The target is a YbaB/EbfC DNA-binding family protein from Pseudonocardiaceae. The site lies along its N-terminal helix and a second helical stretch later in the chain, where aromatic and aliphatic side chains are bordered by charged ones.

Target sequence: MSGTHWERQVAETAQRYQDMRNRVAQLSVTEVSRDGMVQVTVSASGHLTDLTLKERWRPTPATRIAVEIMQCVRRAQARIPDLLQQAMIETVGPRDPAAHLIVAEARERFPQPPELEPTPPAPRTGIAGGEDDWDGRPVMEDIQ

The binder is a 75-residue miniprotein with three helices.

Starting sequence: ESRAERRRRRLRRLLDEKERETRRELRRRRRSGGGSAGEIRALEAQLRVIRRALRALDDPYLAVFAIAVLQQMSN

In silico complex, binder last:
């Protein structure tokens, strides 16, 4: 194989990673609180890039407002790994081993919160987030 | 030290080793006088690619390009 062919293949690969980097640099995730009063935006690195508070609501304690902000930030950050994975599929492909490393590291930095989803009956076995057997009947009786 | 920093350090070591090997082979082919111009150009291209990968290690998202370069050299 000539050096020209090999060098061209490497240049094409480098371009795909540059496209990935550019796509990731443009990622932006926005979340809004349930009451619509708090809006946050984070970058792909998880940094807060915008915060909007709509109206001063009274008599909301500052500690409550801070909790809502942090919940929005965590929800926005939790979306980052899937968005990174999508960007990498669209640029370097779904089977690129190096891209998988980037996504895995993002999942460690931005884990899915255990969360505010409704406490479904299914995950109610074992309070520590267990949810083993699920079939219409809560399984507390069916342990062991 | 994060896992990414450890990976970048390992990639740097591997690329430095490959760069040295390529330089040695290039010098050998030039000294023998029997190396074809095509073989010499291929080694020079390989050296440029390795050095590009070494420079890419400074960017967290481009650092993974070094993995692709090392994999292509193993084929």
């Amino acid at each position: 194989m000539s050096g020209t062919h090999w060098e061209r293949q490497v240049a094409e690969t480098a371009q795909r990673y540059q496209d990935m980097r550019n796509r990731v640099a443009q990622l932006s995730v926005t979340e809004v609180s349930r009451d619509g009063m708090v809006q946050v935006t984070v970058s792909a690195s998880g940094h807060l890039t915008d915060l909007t508070l709509k109206e001063r609501w009274r008599p909301t304690p500052a500690t409550r407002i801070a909790v809502e902000i942090m919940q929005c930030v965590r929800r926005a950050q939790a979306r980052i790994p899937d968005l990174l994975q999508q960007a990498m599929i669209e640029t370097v492909g779904p089977r690129d081993p190096a891209a998988h490393l980037i996504v895995a590291e993002a999942r460690e930095r931005f884990p899915q919160p255990p969360e505010l989803e409704p406490t479904p009956p299914a995950p109610r076995t074992g309070i520590a987030g267990g949810e083993d057997d699920w079939d219409g009947r809560p399984v507390m009786e069916d342990i062991q | 030290e994060s896992r990414a920093e450890r990976r970048r350090r390992r990639l740097r070591r591997l690329l430095d080793e490959k760069e040295r090997e390529t330089r040695r082979e290039l010098r050998r082919r030039r000294r023998s006088g029997g190396g074809s111009a095509g073989e010499i150009r291929a080694l020079e291209a390989q050296l440029r690619v390795i050095r590009r990968a070494l420079r890419a290690l400074d960017d967290p998202y481009l650092a993974v390009f070094a993995i692709a370069v090392l994999q292509q050299m193993s084929n």

All structures and binding outcomes here are computed, and none comes from an experiment. Each step applies its edits to the running best, initially the starting design. Residues belong to the binder unless marked as the target's.

## Step 1: Ala45 and helix 3

The edits are aspartate in place of Ala45, tyrosine in place of Leu62, phenylalanine in place of Val64 and valine in place of Ile67. Ala45 meets target Glu7, Leu62 and Val64 flank target Tyr17, and Ile67 grazes target Leu101. Predicted affinity falls sharply, and no reliable complex emerges. Charge repulsion at target Glu7 or crowding by the new rings may be responsible.

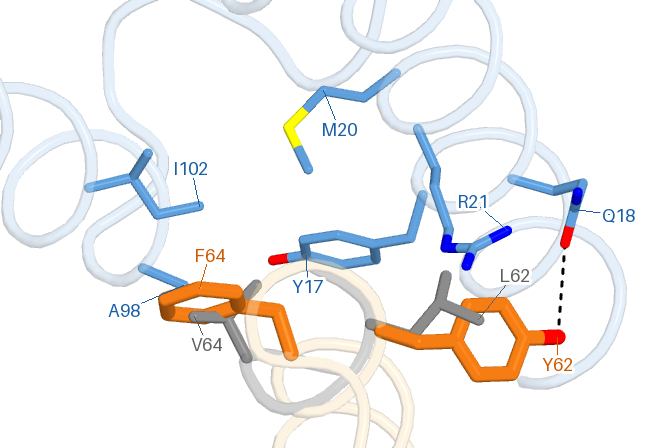
Phenylalanine in place of Val64 and tyrosine in place of Leu62 near target Tyr17, Arg21 and Ile102, with old side chains gray, new ones orange and target residues blue. In every panel, a dashed line is a polar contact in that particular model; the text goes by what most predictions agree on, which may be fewer bonds.

## Step 2: Two alanines in helix 2

This step puts threonine in place of Ala42, which brushes target Gly3, and phenylalanine in place of Ala56, which has no lasting contact. Predicted affinity rises, and the variant becomes the running best. Phe56 and the unedited Arg52 now rest against target Ala14, while Thr42 has no consistent partner. The ring probably covers surface that the small target alanine leaves open, though neither edit is tested alone.

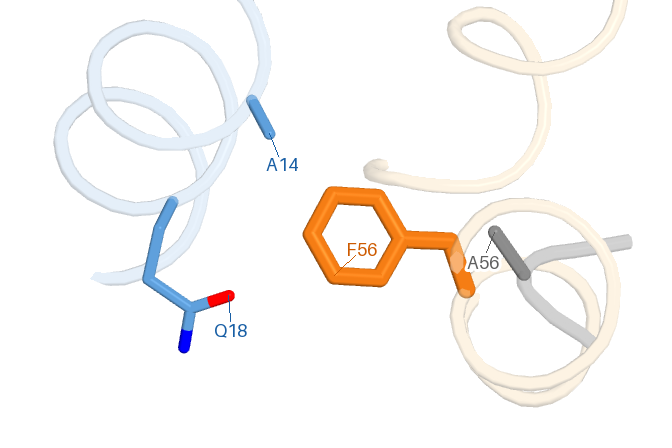
Phenylalanine in place of Ala56, beside target Ala14 and Gln18.

## Step 3: Arg52, Tyr61, Leu62 and Phe65

The variant has tyrosine in place of Arg52, valine in place of both Tyr61 and Phe65, and isoleucine in place of Leu62. The old residues line the target helix from Val10 to Val24. It is predicted to bind far worse, with no dependable placement. Valines likely cannot fill the space of two aromatic rings.

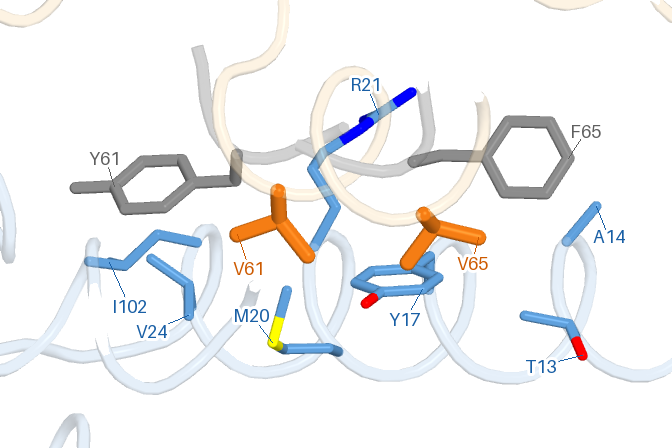
Valine in place of Tyr61 and Phe65, overlaid on the earlier pose near target Tyr17, Arg21 and Val24.

## Step 4: The loop before helix 3

Methionine in place of Asp59 accompanies alanine in place of Tyr61. Asp59 forms a salt bridge with target Arg21, and Tyr61 lies against target Arg21, Val24 and Ile102. Predicted affinity is much lower, and the binding geometry is uncertain. The loop loses both a charge and a ring, which plausibly anchor it.

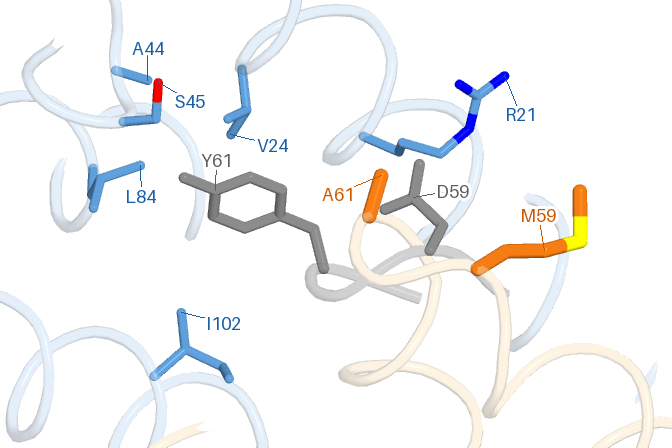
Alanine in place of Tyr61 and methionine in place of Asp59, near target Arg21, Val24 and Ile102.

## Step 5: Leu62 and Phe65

Here the edits are tyrosine in place of Leu62, which touches target Tyr17, Gln18 and Arg21, and threonine in place of Phe65, which covers target Val10, Thr13, Ala14 and Tyr17. The pair is predicted to impair binding severely, leaving no trustworthy contacts. Threonine may be too small and polar for its patch, or tyrosine too bulky for its own.

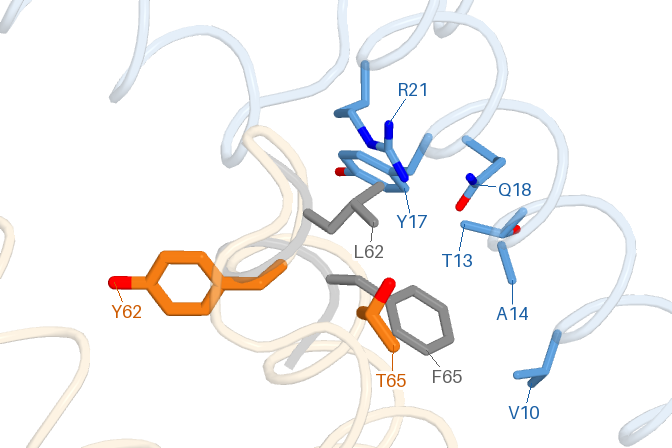
Threonine in place of Phe65 and tyrosine in place of Leu62, superimposed on the earlier pose around target Ala14 and Tyr17.

## Step 6: Positions outside the interface

This step introduces alanine in place of both Arg10 and Thr42, glutamate in place of Arg55 and valine in place of Ala63. None of the old residues holds a regular contact with the target. Predicted affinity falls steeply, and the binder's position becomes unclear. The contacts do not explain this result.

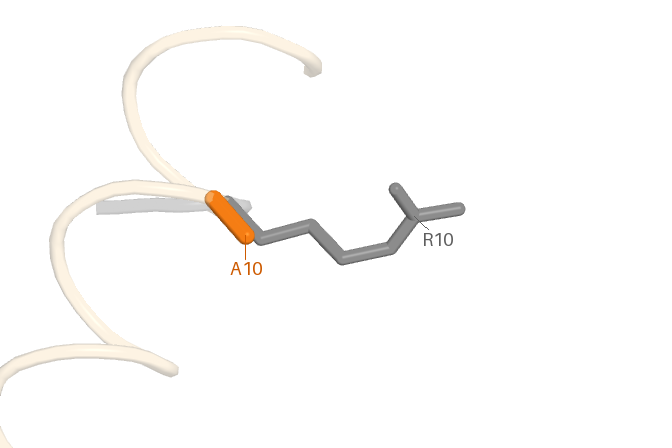
Alanine in place of Arg10, with no target residue near enough to draw.

## Step 7: Helix 1 and Gln46

Glycine in place of both Arg3 and Ala4 comes with proline in place of Arg7 and valine in place of Gln46. The arginines pair with target Glu108 and Glu105, Ala4 skims the latter, and Gln46 meets target Trp6. The design is predicted to bind much worse and has no convincing pose. Besides removing salt bridges, glycine and proline probably destabilize helix 1.

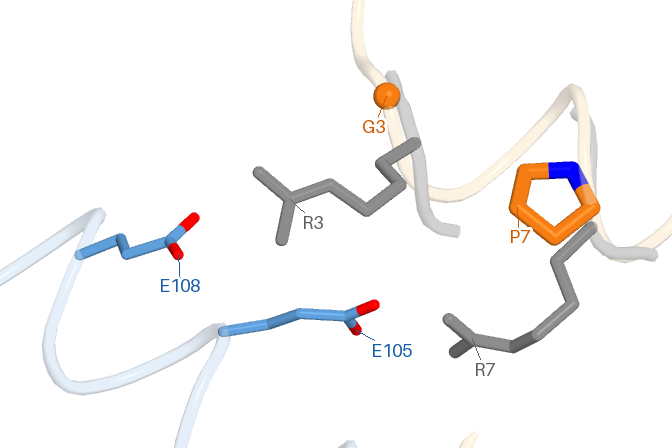
Proline in place of Arg7 and glycine in place of Arg3, laid over the earlier pose by target Glu105 and Glu108.

## Step 8: Facing target Trp6

The edits are leucine in place of Gln46 and phenylalanine in place of Val49. Both old residues touch target Trp6, and Val49 also reaches target Val10. Predicted affinity is far lower, with no well-defined complex. One possibility is that the helices lie too close here to admit a ring.

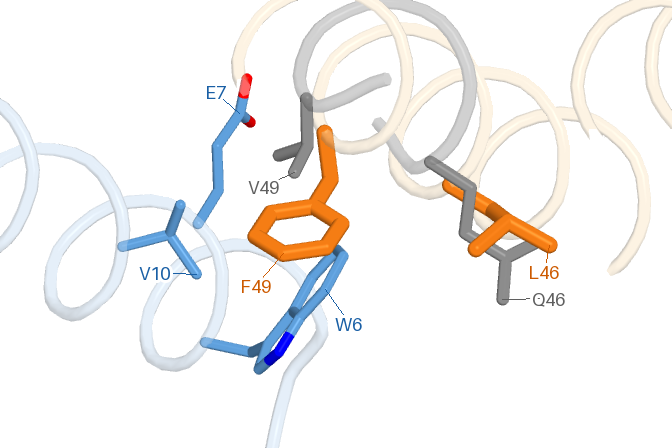
Phenylalanine in place of Val49 and leucine in place of Gln46, overlaid on the earlier pose beside target Trp6 and Val10.

## Step 9: Helices 1 and 3

The variant carries phenylalanine in place of Arg10, isoleucine in place of Thr22, tryptophan in place of Phe65 and valine in place of Ala68. Only Phe65 has lasting contacts, with target Val10, Thr13, Ala14 and Tyr17. Predicted affinity rises greatly, and all four edits enter the running best.

Trp65 keeps the packing on target Val10, Ala14 and Tyr17 and forms a hydrogen bond to target Thr13. Val68 reaches target Tyr17 and Ile67 settles against target Ala98, although Gln72 loses a hydrogen bond to target Trp6. The indole offers a broader face than a phenyl ring and an NH donor, while valine adds nonpolar bulk one turn along. These likely contribute, but indirect help from Phe10 and Ile22, which stay out of the interface, cannot be excluded.

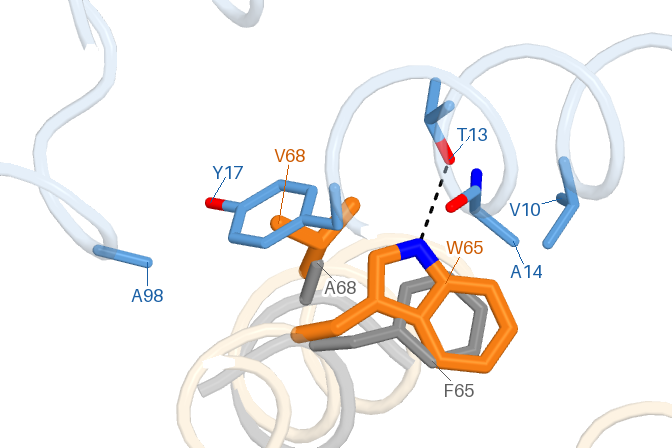
Tryptophan in place of Phe65 and valine in place of Ala68, near target Thr13, Tyr17 and Ala98.

## Step 10: Arg48, Pro60, Tyr61 and Trp65

This step tries tyrosine in place of Arg48, tryptophan in place of both Pro60 and Tyr61, and leucine in place of Trp65. Arg48 pairs with target Glu7, Pro60 grazes target Ile102, Tyr61 spans both target helices, and Trp65 bonds to target Thr13. The edits are predicted to impair binding heavily, and placement is unreliable. Loop crowding may compound the loss of a salt bridge and a hydrogen bond.

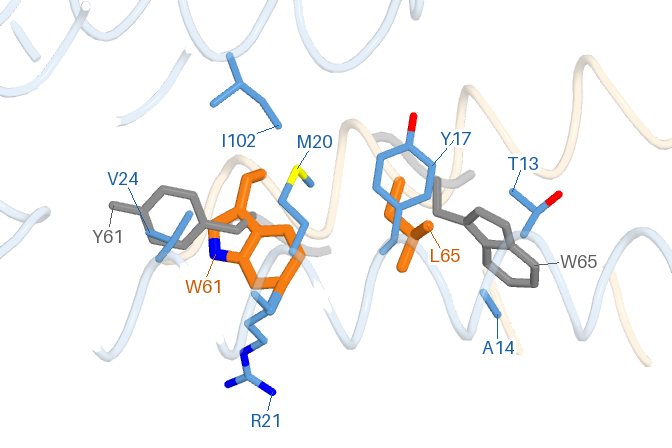
Tryptophan in place of Tyr61 and leucine in place of Trp65, with target Thr13, Tyr17 and Arg21.

## Step 11: Phe56 and Val68

Isoleucine in place of Phe56 is paired with alanine in place of Val68. Phe56 by now covers target Ala14 and Gln18, and Val68 touches target Tyr17. Predicted affinity falls a long way, leaving the interface unresolved. Both side chains shrink, suggesting that the reach of at least one matters.

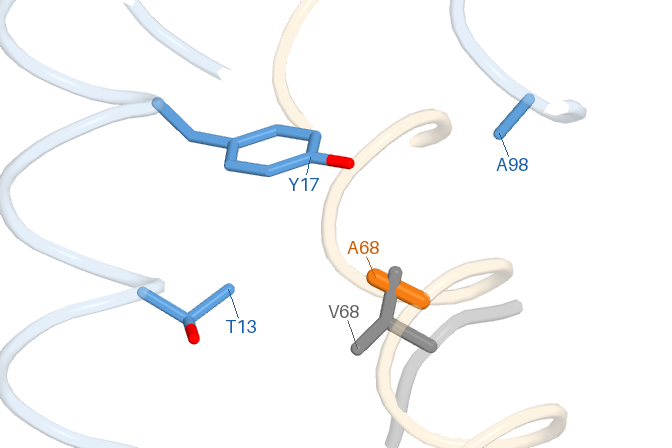
Alanine in place of Val68, near target Thr13, Tyr17 and Ala98.

## Step 12: Ala4 and Tyr61

The edits are glycine in place of Ala4, marginally in touch with target Glu105, and histidine in place of Tyr61, seated among target Arg21, Val24 and Ile102. The variant is predicted to bind far worse and lacks a credible pose. The smaller, more polar ring may fit that seat poorly, though glycine could also loosen helix 1.

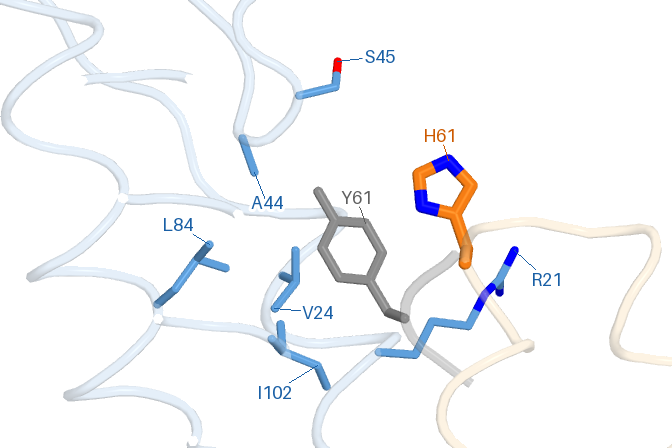
Histidine in place of Tyr61, among target Arg21, Val24 and Ile102.

## Step 13: Arg52, Tyr61, Val64 and Trp65

This variant has glutamine in place of Arg52, leucine in place of both Tyr61 and Trp65, and asparagine in place of Val64. Arg52 only skims target Ala11 and Ala14, while the others together cover target Tyr17, Ile102 and their neighbors. Predicted affinity is much lower, with no clear arrangement. Removing two rings and putting an amide against nonpolar surface probably weakens the central packing.

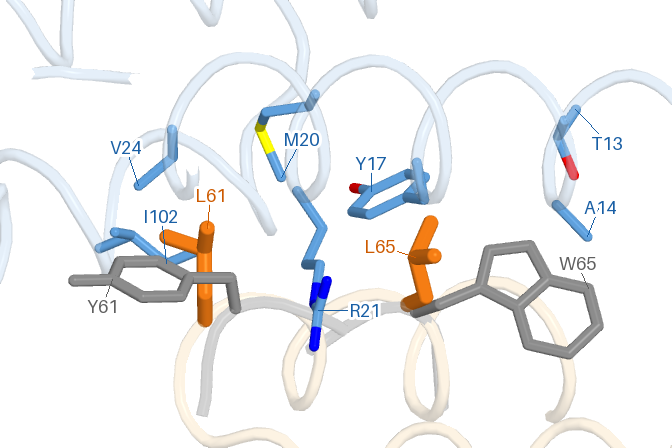
Leucine in place of Tyr61 and Trp65, superimposed on the earlier pose near target Tyr17, Arg21 and Ile102.

## Step 14: Thr42 and helix 3

The edits are alanine in place of Thr42, leucine in place of Val64, phenylalanine in place of Trp65 and serine in place of Gln72. Thr42 now rests on target Gly3, Val64 contacts target Tyr17, Ala98 and Ile102, Trp65 bonds to target Thr13, and Gln72 brushes target Trp6 and Val10. Predicted affinity is lower.

Ala42 leaves target Gly3, Leu64 loses target Tyr17, Ile67 loses target Ala98, and Phe65 packs without the hydrogen bond. Ser72 gains a hydrogen bond to target Trp6 and Tyr61 reaches target Met88, but these additions apparently do not offset the losses.

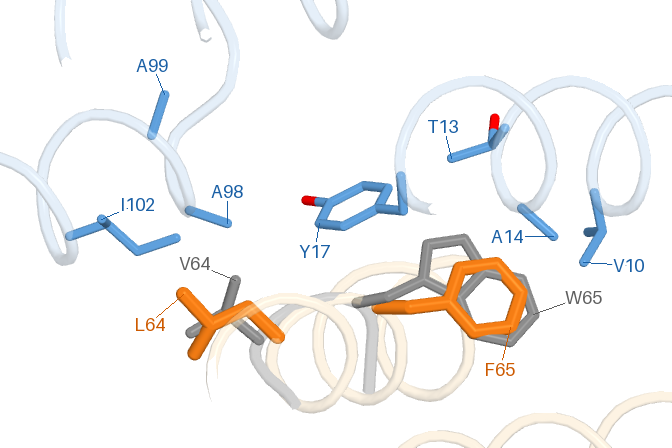
Phenylalanine in place of Trp65 and leucine in place of Val64, with target Thr13, Tyr17, Ala98 and Ile102.

## Step 15: Two charged residues

Leucine in place of Arg48 joins histidine in place of Asp59. The old residues form salt bridges with target Glu7 and Arg21, respectively. Predicted affinity falls sharply, and the orientation is uncertain. These charge pairs, far apart on the target helix, may hold the binder in register.

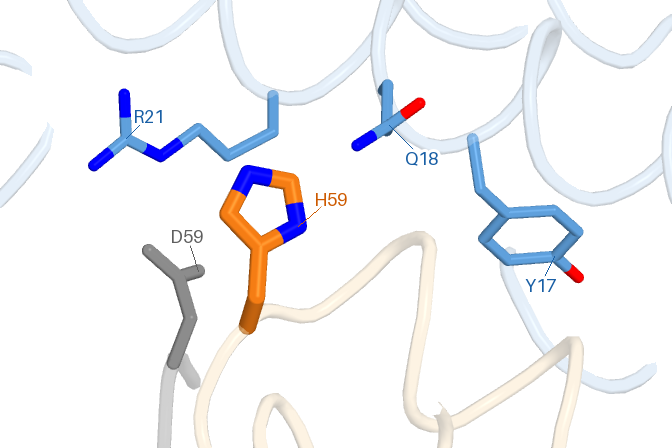
Histidine in place of Asp59, laid over the earlier pose by target Tyr17, Gln18 and Arg21.

## Step 16: Ala45 and Leu62

This step puts leucine in place of Ala45, next to target Glu7, and lysine in place of Leu62, against target Tyr17, Gln18 and Arg21. It is predicted to impair binding greatly, with no dependable complex. Leucine may crowd a close approach, and lysine may repel the target arginine.

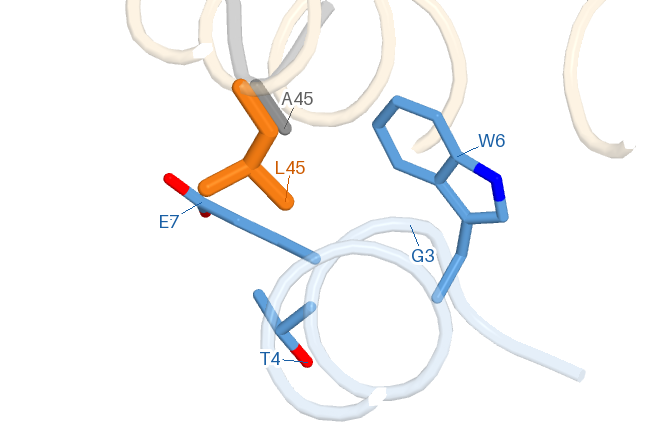
Leucine in place of Ala45, overlaid on the earlier pose near target Gly3, Trp6 and Glu7.

## Step 17: Helix 2 and Ile67

The variant has tyrosine in place of both Gln46 and Arg52, lysine in place of Arg48 and leucine in place of Ile67. Gln46, Arg48 and Ile67 contact target Trp6, Glu7 and Ala98, respectively, and Arg52 grazes target Ala11 and Ala14. It is predicted to bind much worse, and its contacts cannot be assigned. Since lysine keeps the charge, altered shape is a plausible cause.

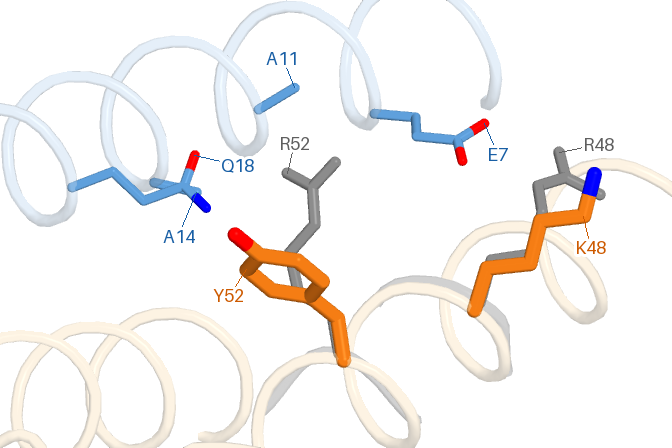
Tyrosine in place of Arg52 and lysine in place of Arg48, superimposed on the earlier pose near target Glu7, Ala11 and Ala14.

## Step 18: Ala45, Phe56, Gln72 and Met73

The edits are phenylalanine in place of Ala45, glycine in place of Phe56, valine in place of Gln72 and tryptophan in place of Met73. Ala45 meets target Glu7, Phe56 covers target Ala14 and Gln18, and Met73 and, faintly, Gln72 touch target Trp6. Predicted affinity is far lower, with no reliable placement. Crowding at one end and a gap at the other could each contribute.

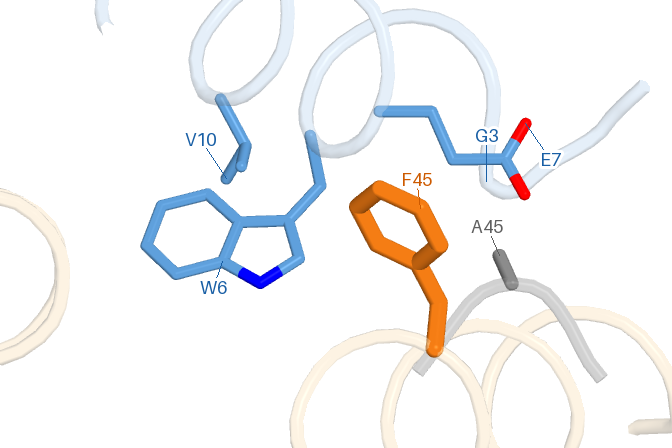
Phenylalanine in place of Ala45, beside target Gly3, Trp6 and Glu7.

## Step 19: Thr42, Gln46, Val64 and Trp65

Alanine in place of both Thr42 and Val64 accompanies leucine in place of Gln46 and phenylalanine in place of Trp65. Thr42 touches target Gly3, Gln46 meets target Trp6, and Val64 and Trp65 flank target Tyr17. Predicted affinity falls steeply.

Leu46 and Ala64 keep their predecessors' partners, but Ala42 loses target Gly3, Met73 loses target Trp6, and Phe65 cannot hydrogen-bond to target Thr13. Alanine probably also fills less space at position 64, even with the same neighbors.

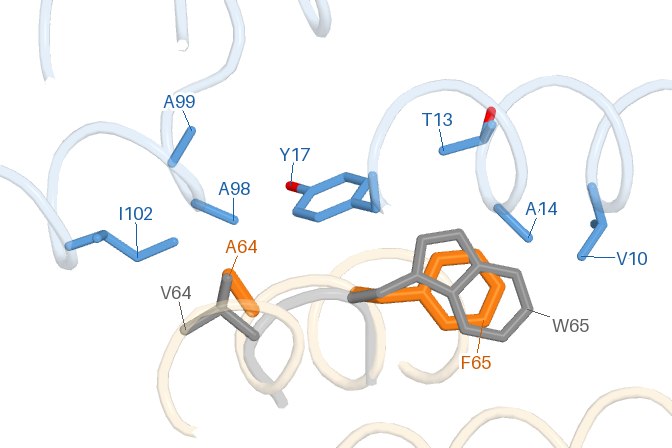
Phenylalanine in place of Trp65 and alanine in place of Val64, near target Thr13, Tyr17 and Ile102.

## What the predictions favor

The best design is that of step 9, with far higher predicted affinity than the start and a confidently modelled interface. It carries Thr42 and Phe56 from step 2, together with Phe10, Ile22, Trp65 and Val68.

Final sequence: ESRAERRRRFLRRLLDEKEREIRRELRRRRRSGGGSAGEIRTLEAQLRVIRRALRFLDDPYLAVWAIVVLQQMSN

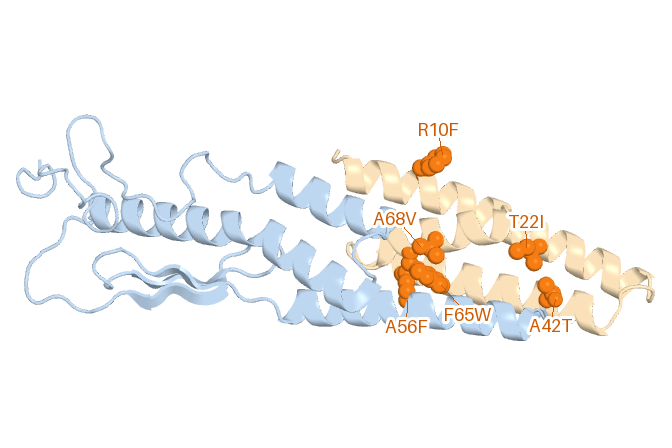
The final complex, with the target pale blue, the binder pale orange and side chains that differ from the start as orange spheres.

Because every step combines edits, preferences at single positions are inferences. The predictions favor a nonpolar center around target Tyr17, made of Leu62, Val64, Val68 and Trp65, which also hydrogen-bonds to target Thr13. Beside it they favor a ring at position 56 over target Ala14, and tyrosine at 61 bridging the two target helices. Compact Ala45 and Val49, with Gln46 and Met73, suit the surface around target Trp6 and Glu7.

At the rim they favor complementary charges: Arg48 for target Glu7, Asp59 for target Arg21, and Arg3 and Arg7 for target Glu108 and Glu105. They disfavor designs that remove these charges, shrink the central side chains or make them polar, enlarge positions 45 and 49, or put glycine or proline into the helices.